Biochemist: The target is a rhodanese domain-containing protein from Cyanophyceae: MTATTSLKPSVTNISPQDFHQLSNSPLLIDVRSQFEYVRGHAKGAINLSLPRILMAQNAYLRQLIVPKWFRDLPKDKPIAVICLTAHRSPIAANSLLKMGFTQVLNVTGGMSQWWQLDYPNVTGNKSE

The starting binder is a nanobody: EVQLVESGGGLVQPGGSLRLSCAASGFSFLEPAYIGWVRRAPGKGEELVARILPRFNLTSYADSVKGRFTISADISKNTAYLQMNSLRVEDTAVYYCARADVDAASSPNGYEYWGQGTLVTVSS

Structure prediction before any mutation:
């Protein structure tokens, strides 16, 4: 039993079906490599690879290697992460919690499930 | 002991509006759980019309009510709301507030805790 008097931030899992049904999507970050991202990704997803997220935990490296859009995100903004089979996205999600983000979701099943469900897919280095 | 208490139902003419409330106790909206509105009309099954993850303010709607109904939550009051606009006769039903864990919320069968329901009648 936890001893806290308030809820601690933790990663919340969300299925691709539940995510797809949202009327107001959180920011979706695809934590796969850029090569994987450009060959196909969920519509609306922005790419920031897991290695870059892990390095961003260091404050000095964060200023050097992560884009301004990420550094400027409000810590209470809902963020969802996705990878291929949801093995790497939980690691990325926990790194986001360590950086102070309080509303972090992990898309279970990853892009593999996304494609099986035939949800909107985009190619190239653009979110749309 | 999770409890959900609905209010705000009543009789309204087509084209009118109603606002339903769902006051929750026994858990906090800061917990990652769905609050949903499920309706039952006579002779019909259950329809999940709207749901919200209050902690994240993330919502979804059935196609039958998109653009007309808005679900919201007030974390400080531990209360969810369903604003129903442009009501039609086919919206007549008993409306239930219900709670589901995140893994189970895509259909009414995943909702474990239910209120007693509030009747909405849309009639001339």
């Amino acid at each position: 039993m936890t001893a806290t008097t308030s809820l601690k931030p933790s990663v919340t899992n969300i299925s691709p079906q539940d995510f797809h049904q949202l009327s107001n999507s959180p920011l979706l970050i695809d934590v796969r490599s850029q090569f994987e991202y450009v060959r196909g990704h969920a519509k609306g997803a922005i790419n920031l690879s897991l290695p870059r997220i892990l390095m961003a935990q260091n404050a000095y490296l964060r200023q050097l290697i992560v884009p301004k859009w990420f550094r400027d995100l409000p810590k209470d903004k809902p963020i969802a992460v996705i990878c291929l089979t949801a093995h790497r996205s939980p690691i990325a999600a926990n790194s986001l919690l360590k950086m102070g983000f309080t509303q972090v979701l992990n898309v279970t099943g990853g892009m593999s499930q996304w494609w099986q469900l035939d949800y909107p897919n985009v190619t190239g280095n653009k979110s749309e | 002991e999770v409890q959900l208490v609905e209010s705000g139902g009543g009789l309204v003419q087509p084209g009118g509006s109603l606002r339903l409330s769902c006051a929750a106790s026994g858990f906090s909206f800061l917990e990652p759980a769905y609050i949903g509105w499920v309706r039952r009309a006579p002779g019909k099954g259950e329809e999940l019309v709207a749901r919200i993850l209050p902690r994240f303010n993330l919502t979804s709607y059935a196609d039958s009510v998109k653009g007309r109904f808005t679900i919201s939550a007030d974390i400080s009051k531990n209360t969810a709301y369903l604003q129903m606009n442009s009501l039609r006769v086919e919206d007549t039903a008993v409306y239930y507030c219900a709670r589901a864990d995140v893994d189970a919320a895509s259909s009414p069968n995943g909702y474990e805790y239910w209120g007693q329901g509030t009747l909405v009648t849309v009639s001339s």

Where do they meet?

Structural biologist: Every structure and outcome here is a computed prediction, not a laboratory measurement. Numbering runs sequentially along each chain, without an antibody scheme.

The binder's CDR2 loop makes most of the contacts. Its Phe56 lies against target Thr12, Gln103 and Leu105, and its Leu58 against target Leu22, Asn24, Pro26 and Leu105. Binder Thr59 hydrogen bonds to the target loop at Ser23 and Asn24, while binder Arg51 forms a salt bridge with Asp18 and a hydrogen bond with Gln21, both helical target residues.

Biochemist: What would you anticipate from mutating the binder's arginine 51 to tyrosine, asparagine 57 to leucine and leucine 58 to tyrosine?

Structural biologist: A large decline in predicted binding. The variant has no reliable pose, so its contacts are unknown. It removes the charge facing target Asp18, enlarges the side chain beside target Leu22, and replaces Asn57, whose backbone bonds to target Asn24. Any of these could contribute.

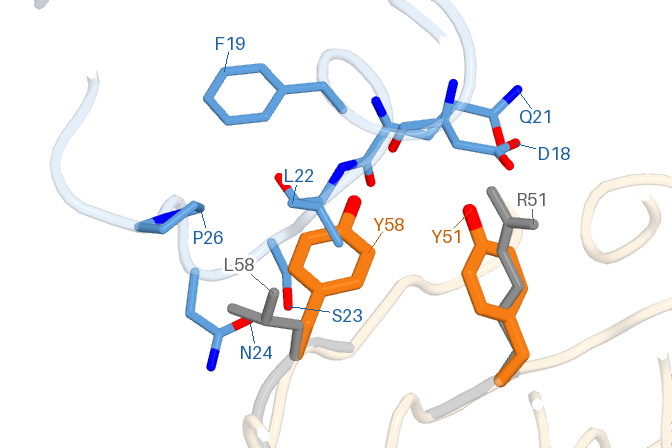
Leucine 58 to tyrosine and arginine 51 to tyrosine, overlaid on the earlier pose near target Asp18, Gln21 and Leu22, with old side chains gray, new ones orange and target residues blue. Here and below, any dashes link polar atoms that lie close in one sampled model; the description keeps to bonds found in a majority of the models.

Biochemist: Does alanine 104 to proline make a better binder?

Structural biologist: No, a worse one is predicted. Neither residue at this CDR3 position keeps a steady hold on the target, but the pose changes. Proline restricts the backbone, so it may act through loop shape.

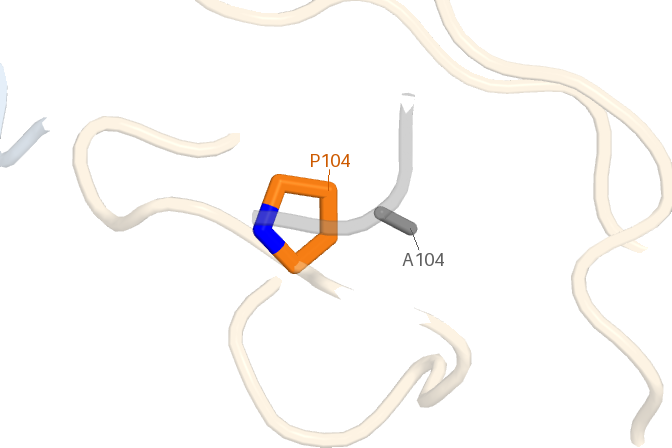
Alanine 104 to proline, with no target residue near enough to draw.

Biochemist: Imagine changing only serine 106 to tyrosine. How would affinity compare?

Structural biologist: It is predicted to be far lower. Ser106 in CDR3 just grazes target Asp18, and the variant cannot be placed with confidence. There may be too little room for a ring.

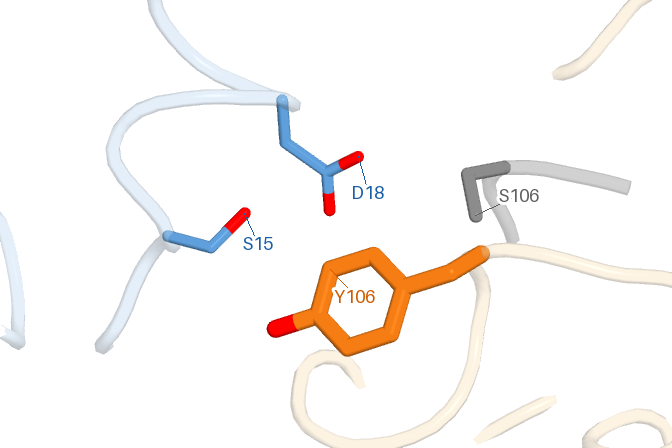
Serine 106 to tyrosine, beside target Ser15 and Asp18.

Biochemist: What do you expect from glutamate 31 to phenylalanine, phenylalanine 56 to leucine and valine 102 to histidine together?

Structural biologist: A steep fall in predicted binding. Originally Glu31 in CDR1 brushes target Leu7, while Phe56 and CDR3's Val102 both rest on target Thr12. No dependable pose emerges afterward, and the effects cannot be separated.

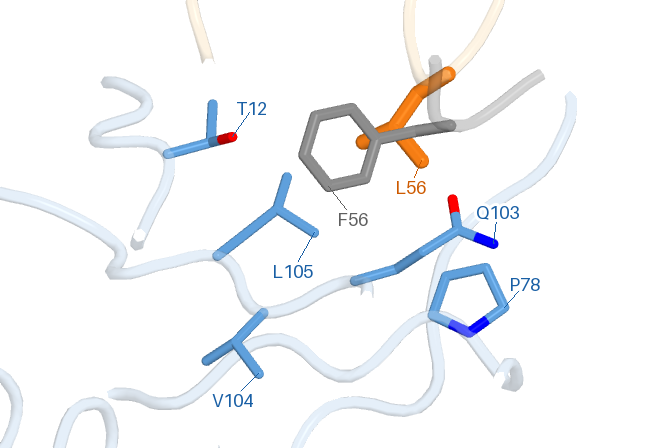
Phenylalanine 56 to leucine, near target Thr12, Gln103 and Leu105.

Biochemist: Does threonine 59 to phenylalanine improve the binder?

Structural biologist: Yes, by prediction it does. Threonine's side-chain hydrogen bonds give way to a ring lying against target Ser23 and Asn24, while the backbone still bonds to both. This polar loop apparently offers a useful packing surface. The variant becomes the template, the design on which further mutations are made.

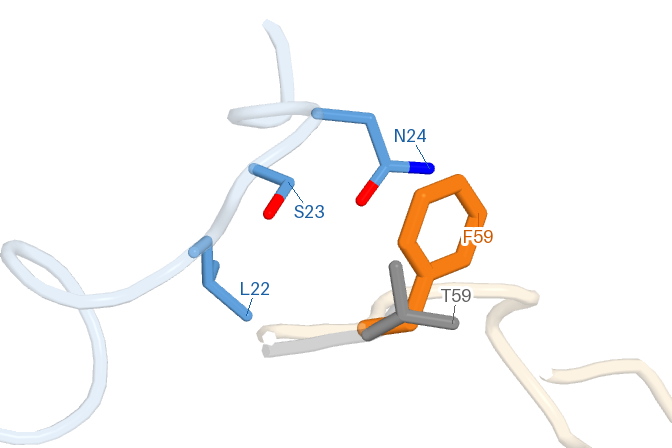
Threonine 59 to phenylalanine, beside target Leu22, Ser23 and Asn24.

Biochemist: Picture that template with tyrosine 34 to phenylalanine, phenylalanine 59 to threonine and serine 107 to threonine. How does affinity compare?

Structural biologist: Computed affinity is lower. In CDR1, Phe34 touches target Asp18 and Leu22 but lacks the hydroxyl that bonded to Asp18. Position 59 loses its packing, and position 107 has no stable contact either way. Elsewhere, binder Val102 gains target Ile14, but binder Arg55 loses its bond to target Thr102's backbone and Leu58 leaves target Leu105. No single mutation can be blamed.

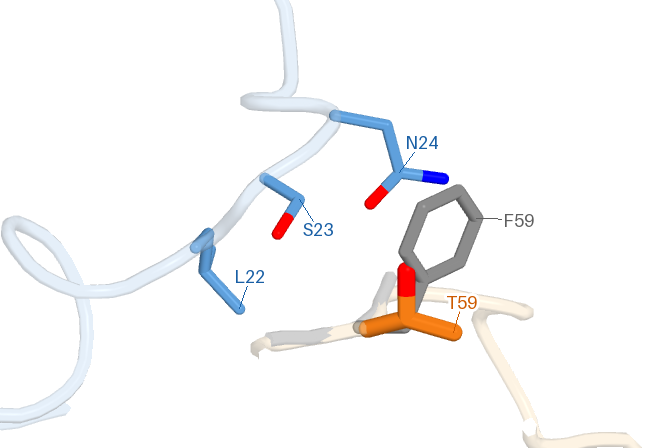
Phenylalanine 59 to threonine, beside target Leu22, Ser23 and Asn24.

Biochemist: What would you anticipate from phenylalanine 56 to leucine alone?

Structural biologist: A large predicted decline. Leucine still meets target Thr12, Gln103 and Leu105, but contacts shift around it. Binder Arg51 and Asp103 gain hydrogen bonds to the target backbone, Arg55 loses its own, and binder Pro32 and Tyr34 lose packing. I infer that a flat ring fits these target strands better than a branched side chain.

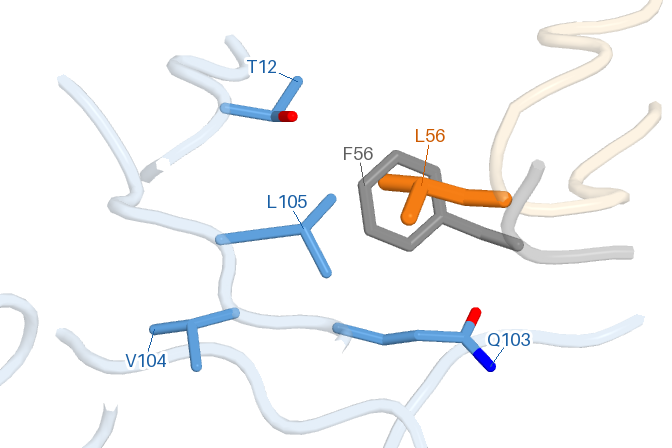
Phenylalanine 56 to leucine, with target Thr12, Gln103, Val104 and Leu105.

Biochemist: Does alanine 104 to proline help on the Phe59 template?

Structural biologist: No, predicted binding is about the same. Proline skims target Asp18, where alanine had no lasting contact. Nearby gains and losses may cancel: binder Asp103 picks up target Ile14 and Ser15, for example, while binder Val102 leaves target Thr12. This mutation hurt the starting design, so its effect seems to depend on context. The template keeps alanine.

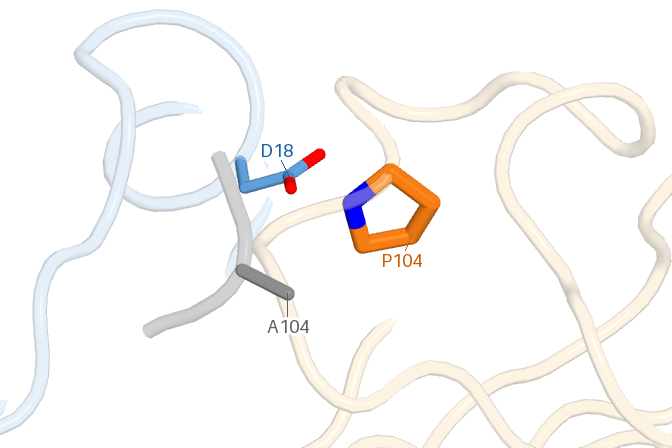
Alanine 104 to proline near target Asp18, with the old binder overlaid on the new pose.

Biochemist: Suppose the only difference is valine 102 to isoleucine. Where does affinity stand?

Structural biologist: Roughly unchanged in the prediction. Both side chains rest on target Thr12, and the extra carbon finds no new partner. Valine stays.

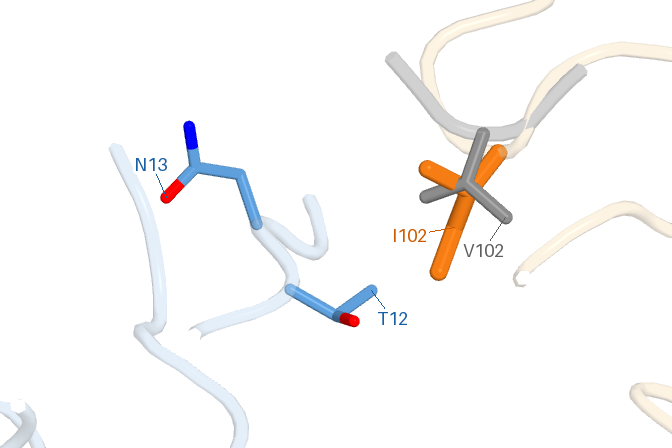
Valine 102 to isoleucine, beside target Thr12 and Asn13.

Biochemist: If you tried leucine 30 to lysine, what would you expect?

Structural biologist: Essentially no change in predicted binding. Leu30 in CDR1 leans on target Leu7, whereas lysine finds no regular partner, suggesting that this hydrophobic contact contributes little. The mutation is not kept.

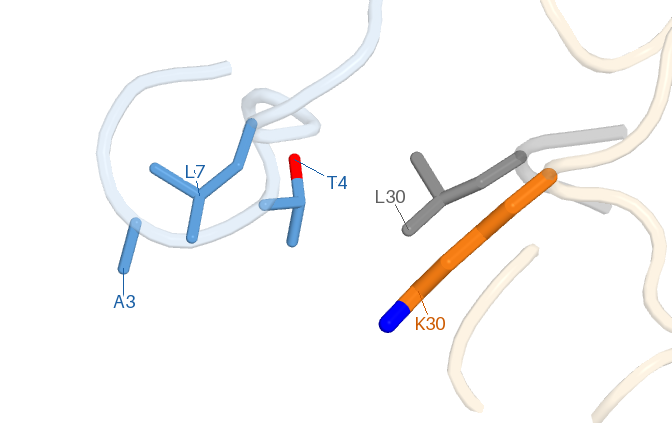
Leucine 30 to lysine, near target Ala3, Thr4 and Leu7.

Biochemist: Does aspartate 103 to lysine make a better binder?

Structural biologist: Yes, it is predicted to, though the contacts don't explain why. Asp103 in CDR3 only brushes target Asn13, lysine has no consistent contact, and binder Tyr34 loses its packing on target Asp18. The charge reversal might act at longer range. Lys103 joins the template.

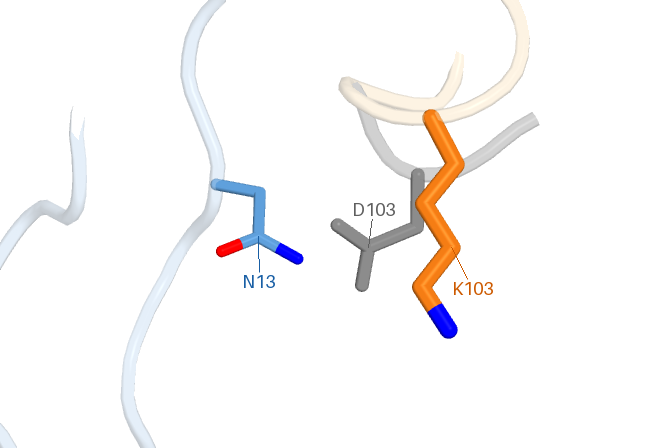
Aspartate 103 to lysine, near target Asn13.

Biochemist: Imagine this template with just phenylalanine 59 to threonine. How would affinity compare?

Structural biologist: Modelled affinity is lower. Threonine keeps backbone bonds to target Ser23 and Asn24 and adds a side-chain bond to Ser23, but the ring's packing is gone. That bond may earn little because both partners could otherwise bond to water.

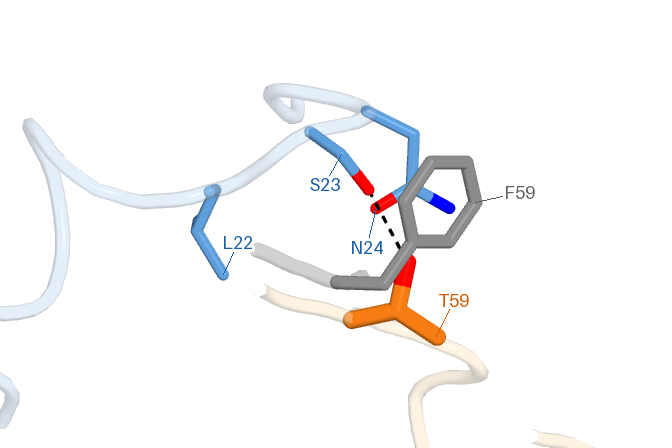
Phenylalanine 59 to threonine, with target Leu22, Ser23 and Asn24.

Biochemist: What outcome would you anticipate for leucine 58 to isoleucine?

Structural biologist: A decline in predicted binding. Isoleucine retains target Leu22 and Asn24 but no longer reaches Pro26 or Leu105. It has leucine's size and branches closer to the backbone, so shape appears to matter as well as hydrophobicity.

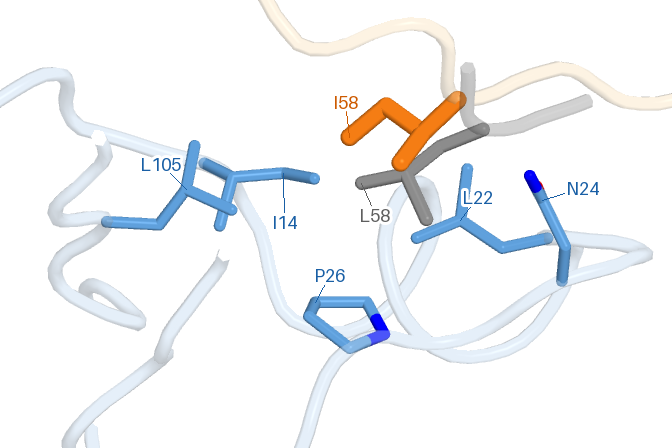
Leucine 58 to isoleucine, among target Ile14, Leu22, Asn24, Pro26 and Leu105.

Biochemist: Is the binder better with phenylalanine 59 to lysine?

Structural biologist: No, it is predicted to be worse. Backbone bonds to target Ser23 and Asn24 persist, but the flexible lysine does not replace the packing. As with threonine, the missing ring is the likely cost.

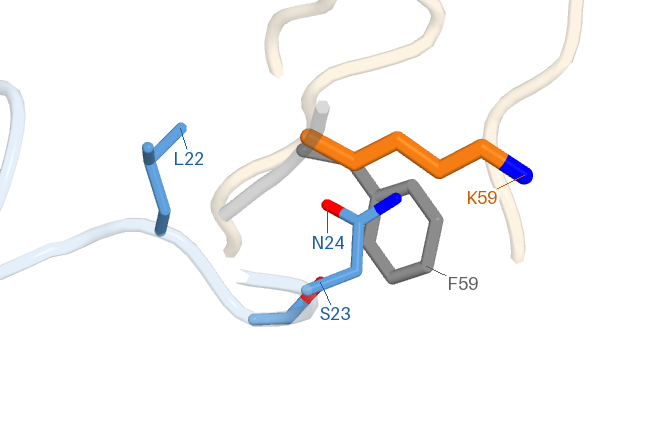
Phenylalanine 59 to lysine, beside target Leu22, Ser23 and Asn24.

Biochemist: Consider a variant differing only by leucine 58 to glutamate. What happens to affinity?

Structural biologist: It is expected to be far lower, and no trustworthy pose emerges. Leucine sits against target Leu22, Pro26 and Leu105, where a carboxylate would probably shed water without finding a compensating charge.

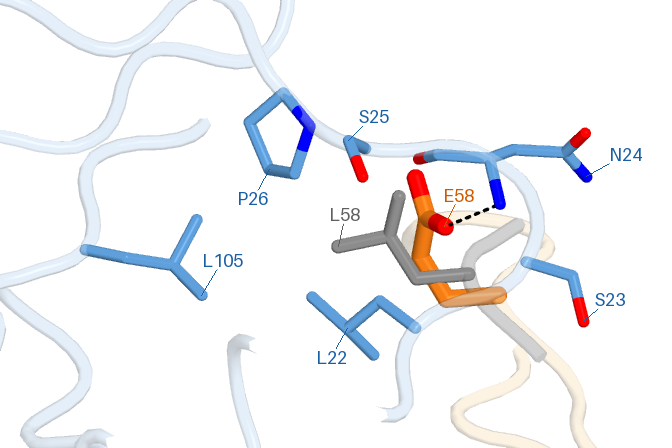
Leucine 58 to glutamate, near target Leu22, Asn24, Pro26 and Leu105.

Biochemist: What would you expect from arginine 51 to glutamate?

Structural biologist: Weaker predicted binding. The salt bridge to target Asp18 and the bond to Gln21 vanish, and in an altered pose glutamate only just reaches target Asn24. Repulsion from Asp18 plausibly contributes.

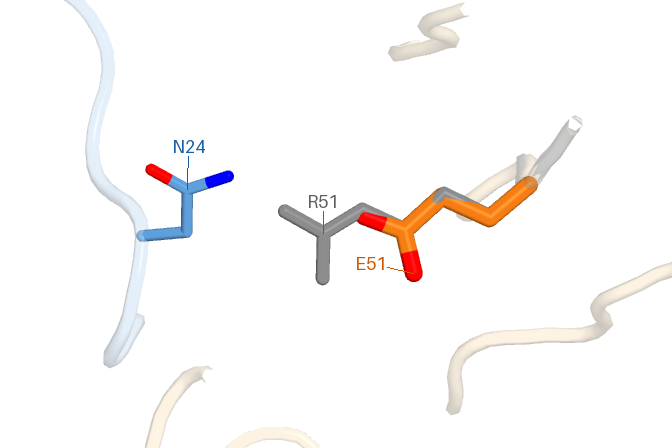
Arginine 51 to glutamate near target Asn24, with the old binder overlaid on the new pose.

Biochemist: Does phenylalanine 56 to asparagine improve binding?

Structural biologist: No, the prediction is far worse. Asparagine hydrogen bonds to target Gln103 but gives up the packing across Thr12, Gln103 and Leu105. Binder Arg55 also switches from target Thr102 to Ser10. A small polar group seems a poor substitute for the ring's broad face.

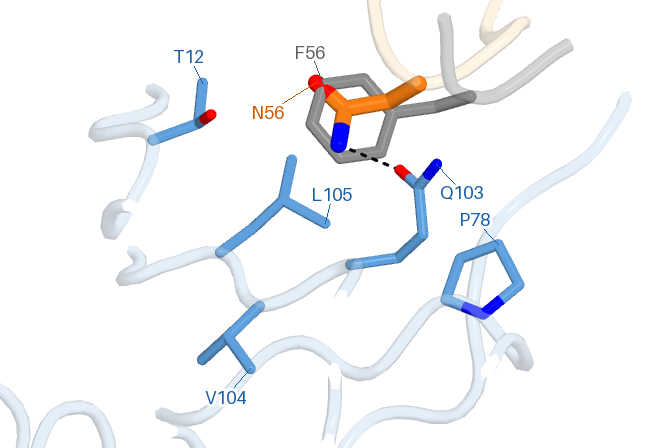
Phenylalanine 56 to asparagine, near target Thr12, Gln103 and Leu105.

Biochemist: Imagine phenylalanine 56 to histidine, alanine 104 to proline and alanine 105 to asparagine together. How would affinity compare with the template's?

Structural biologist: Predicted affinity is higher, and all three are kept. Histidine preserves the ring packing on target Thr12, Gln103 and Leu105 and adds hydrogen bonds to Thr12 and Gln103. Where neither alanine had a steady contact, Pro104 now rests on target Asn13 and Asn105 lightly touches target Ser15 and Thr108. Binder Tyr34 also regains its packing on target Asp18. A polar ring plausibly suits this partly polar surface, but the gain cannot be assigned to one mutation.

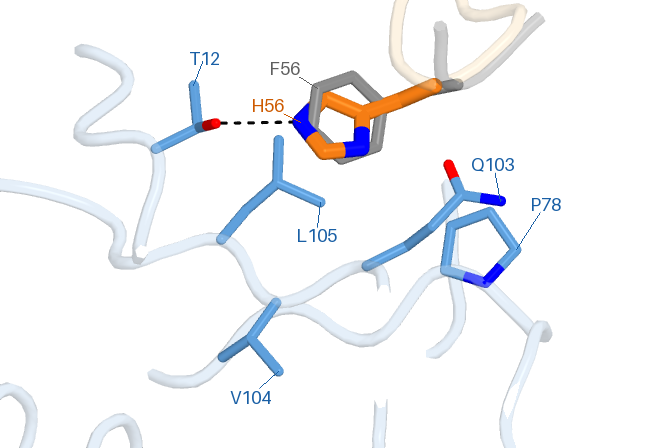
Phenylalanine 56 to histidine, near target Thr12, Gln103 and Leu105.

Biochemist: Which design is best overall?

Structural biologist: That last variant: EVQLVESGGGLVQPGGSLRLSCAASGFSFLEPAYIGWVRRAPGKGEELVARILPRHNLFSYADSVKGRFTISADISKNTAYLQMNSLRVEDTAVYYCARADVKPNSSPNGYEYWGQGTLVTVSS

It carries His56, Phe59, Lys103, Pro104 and Asn105. Its interface is modelled with confidence, and it is predicted to bind far better than the starting design.

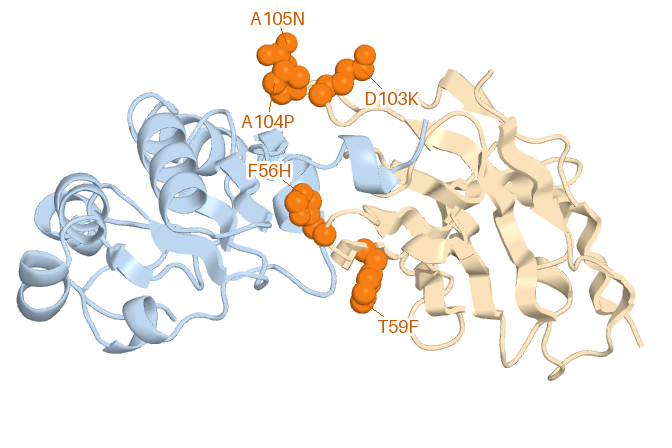
The final complex, with the target pale blue, the binder pale orange and side chains that differ from the start as orange spheres.

Biochemist: So what does this target want from a binder?

Structural biologist: The predictions favor an interface carried by CDR2. Binder position 56 does best with a flat ring against target Thr12, Gln103 and Leu105: phenylalanine or, alongside Pro104 and Asn105, histidine. Position 58 favors leucine, reaching across target Leu22, Pro26 and Leu105. Position 59 favors phenylalanine, which adds packing to the backbone bonds with target Ser23 and Asn24. Arginine at 51 supplies a positive charge for target Asp18, which in the final design also accepts hydrogen bonds from binder Tyr34 and Asn109.

Outside CDR2, lysine is favored over aspartate at 103 for unclear reasons, proline at 104 depends on context, and lysine at 30 and isoleucine at 102 make little difference. The predictions argue against losing the ring at 56 or 59, changing the branching at 58, putting a negative charge at 51 or 58, and placing a bulky tyrosine at 106.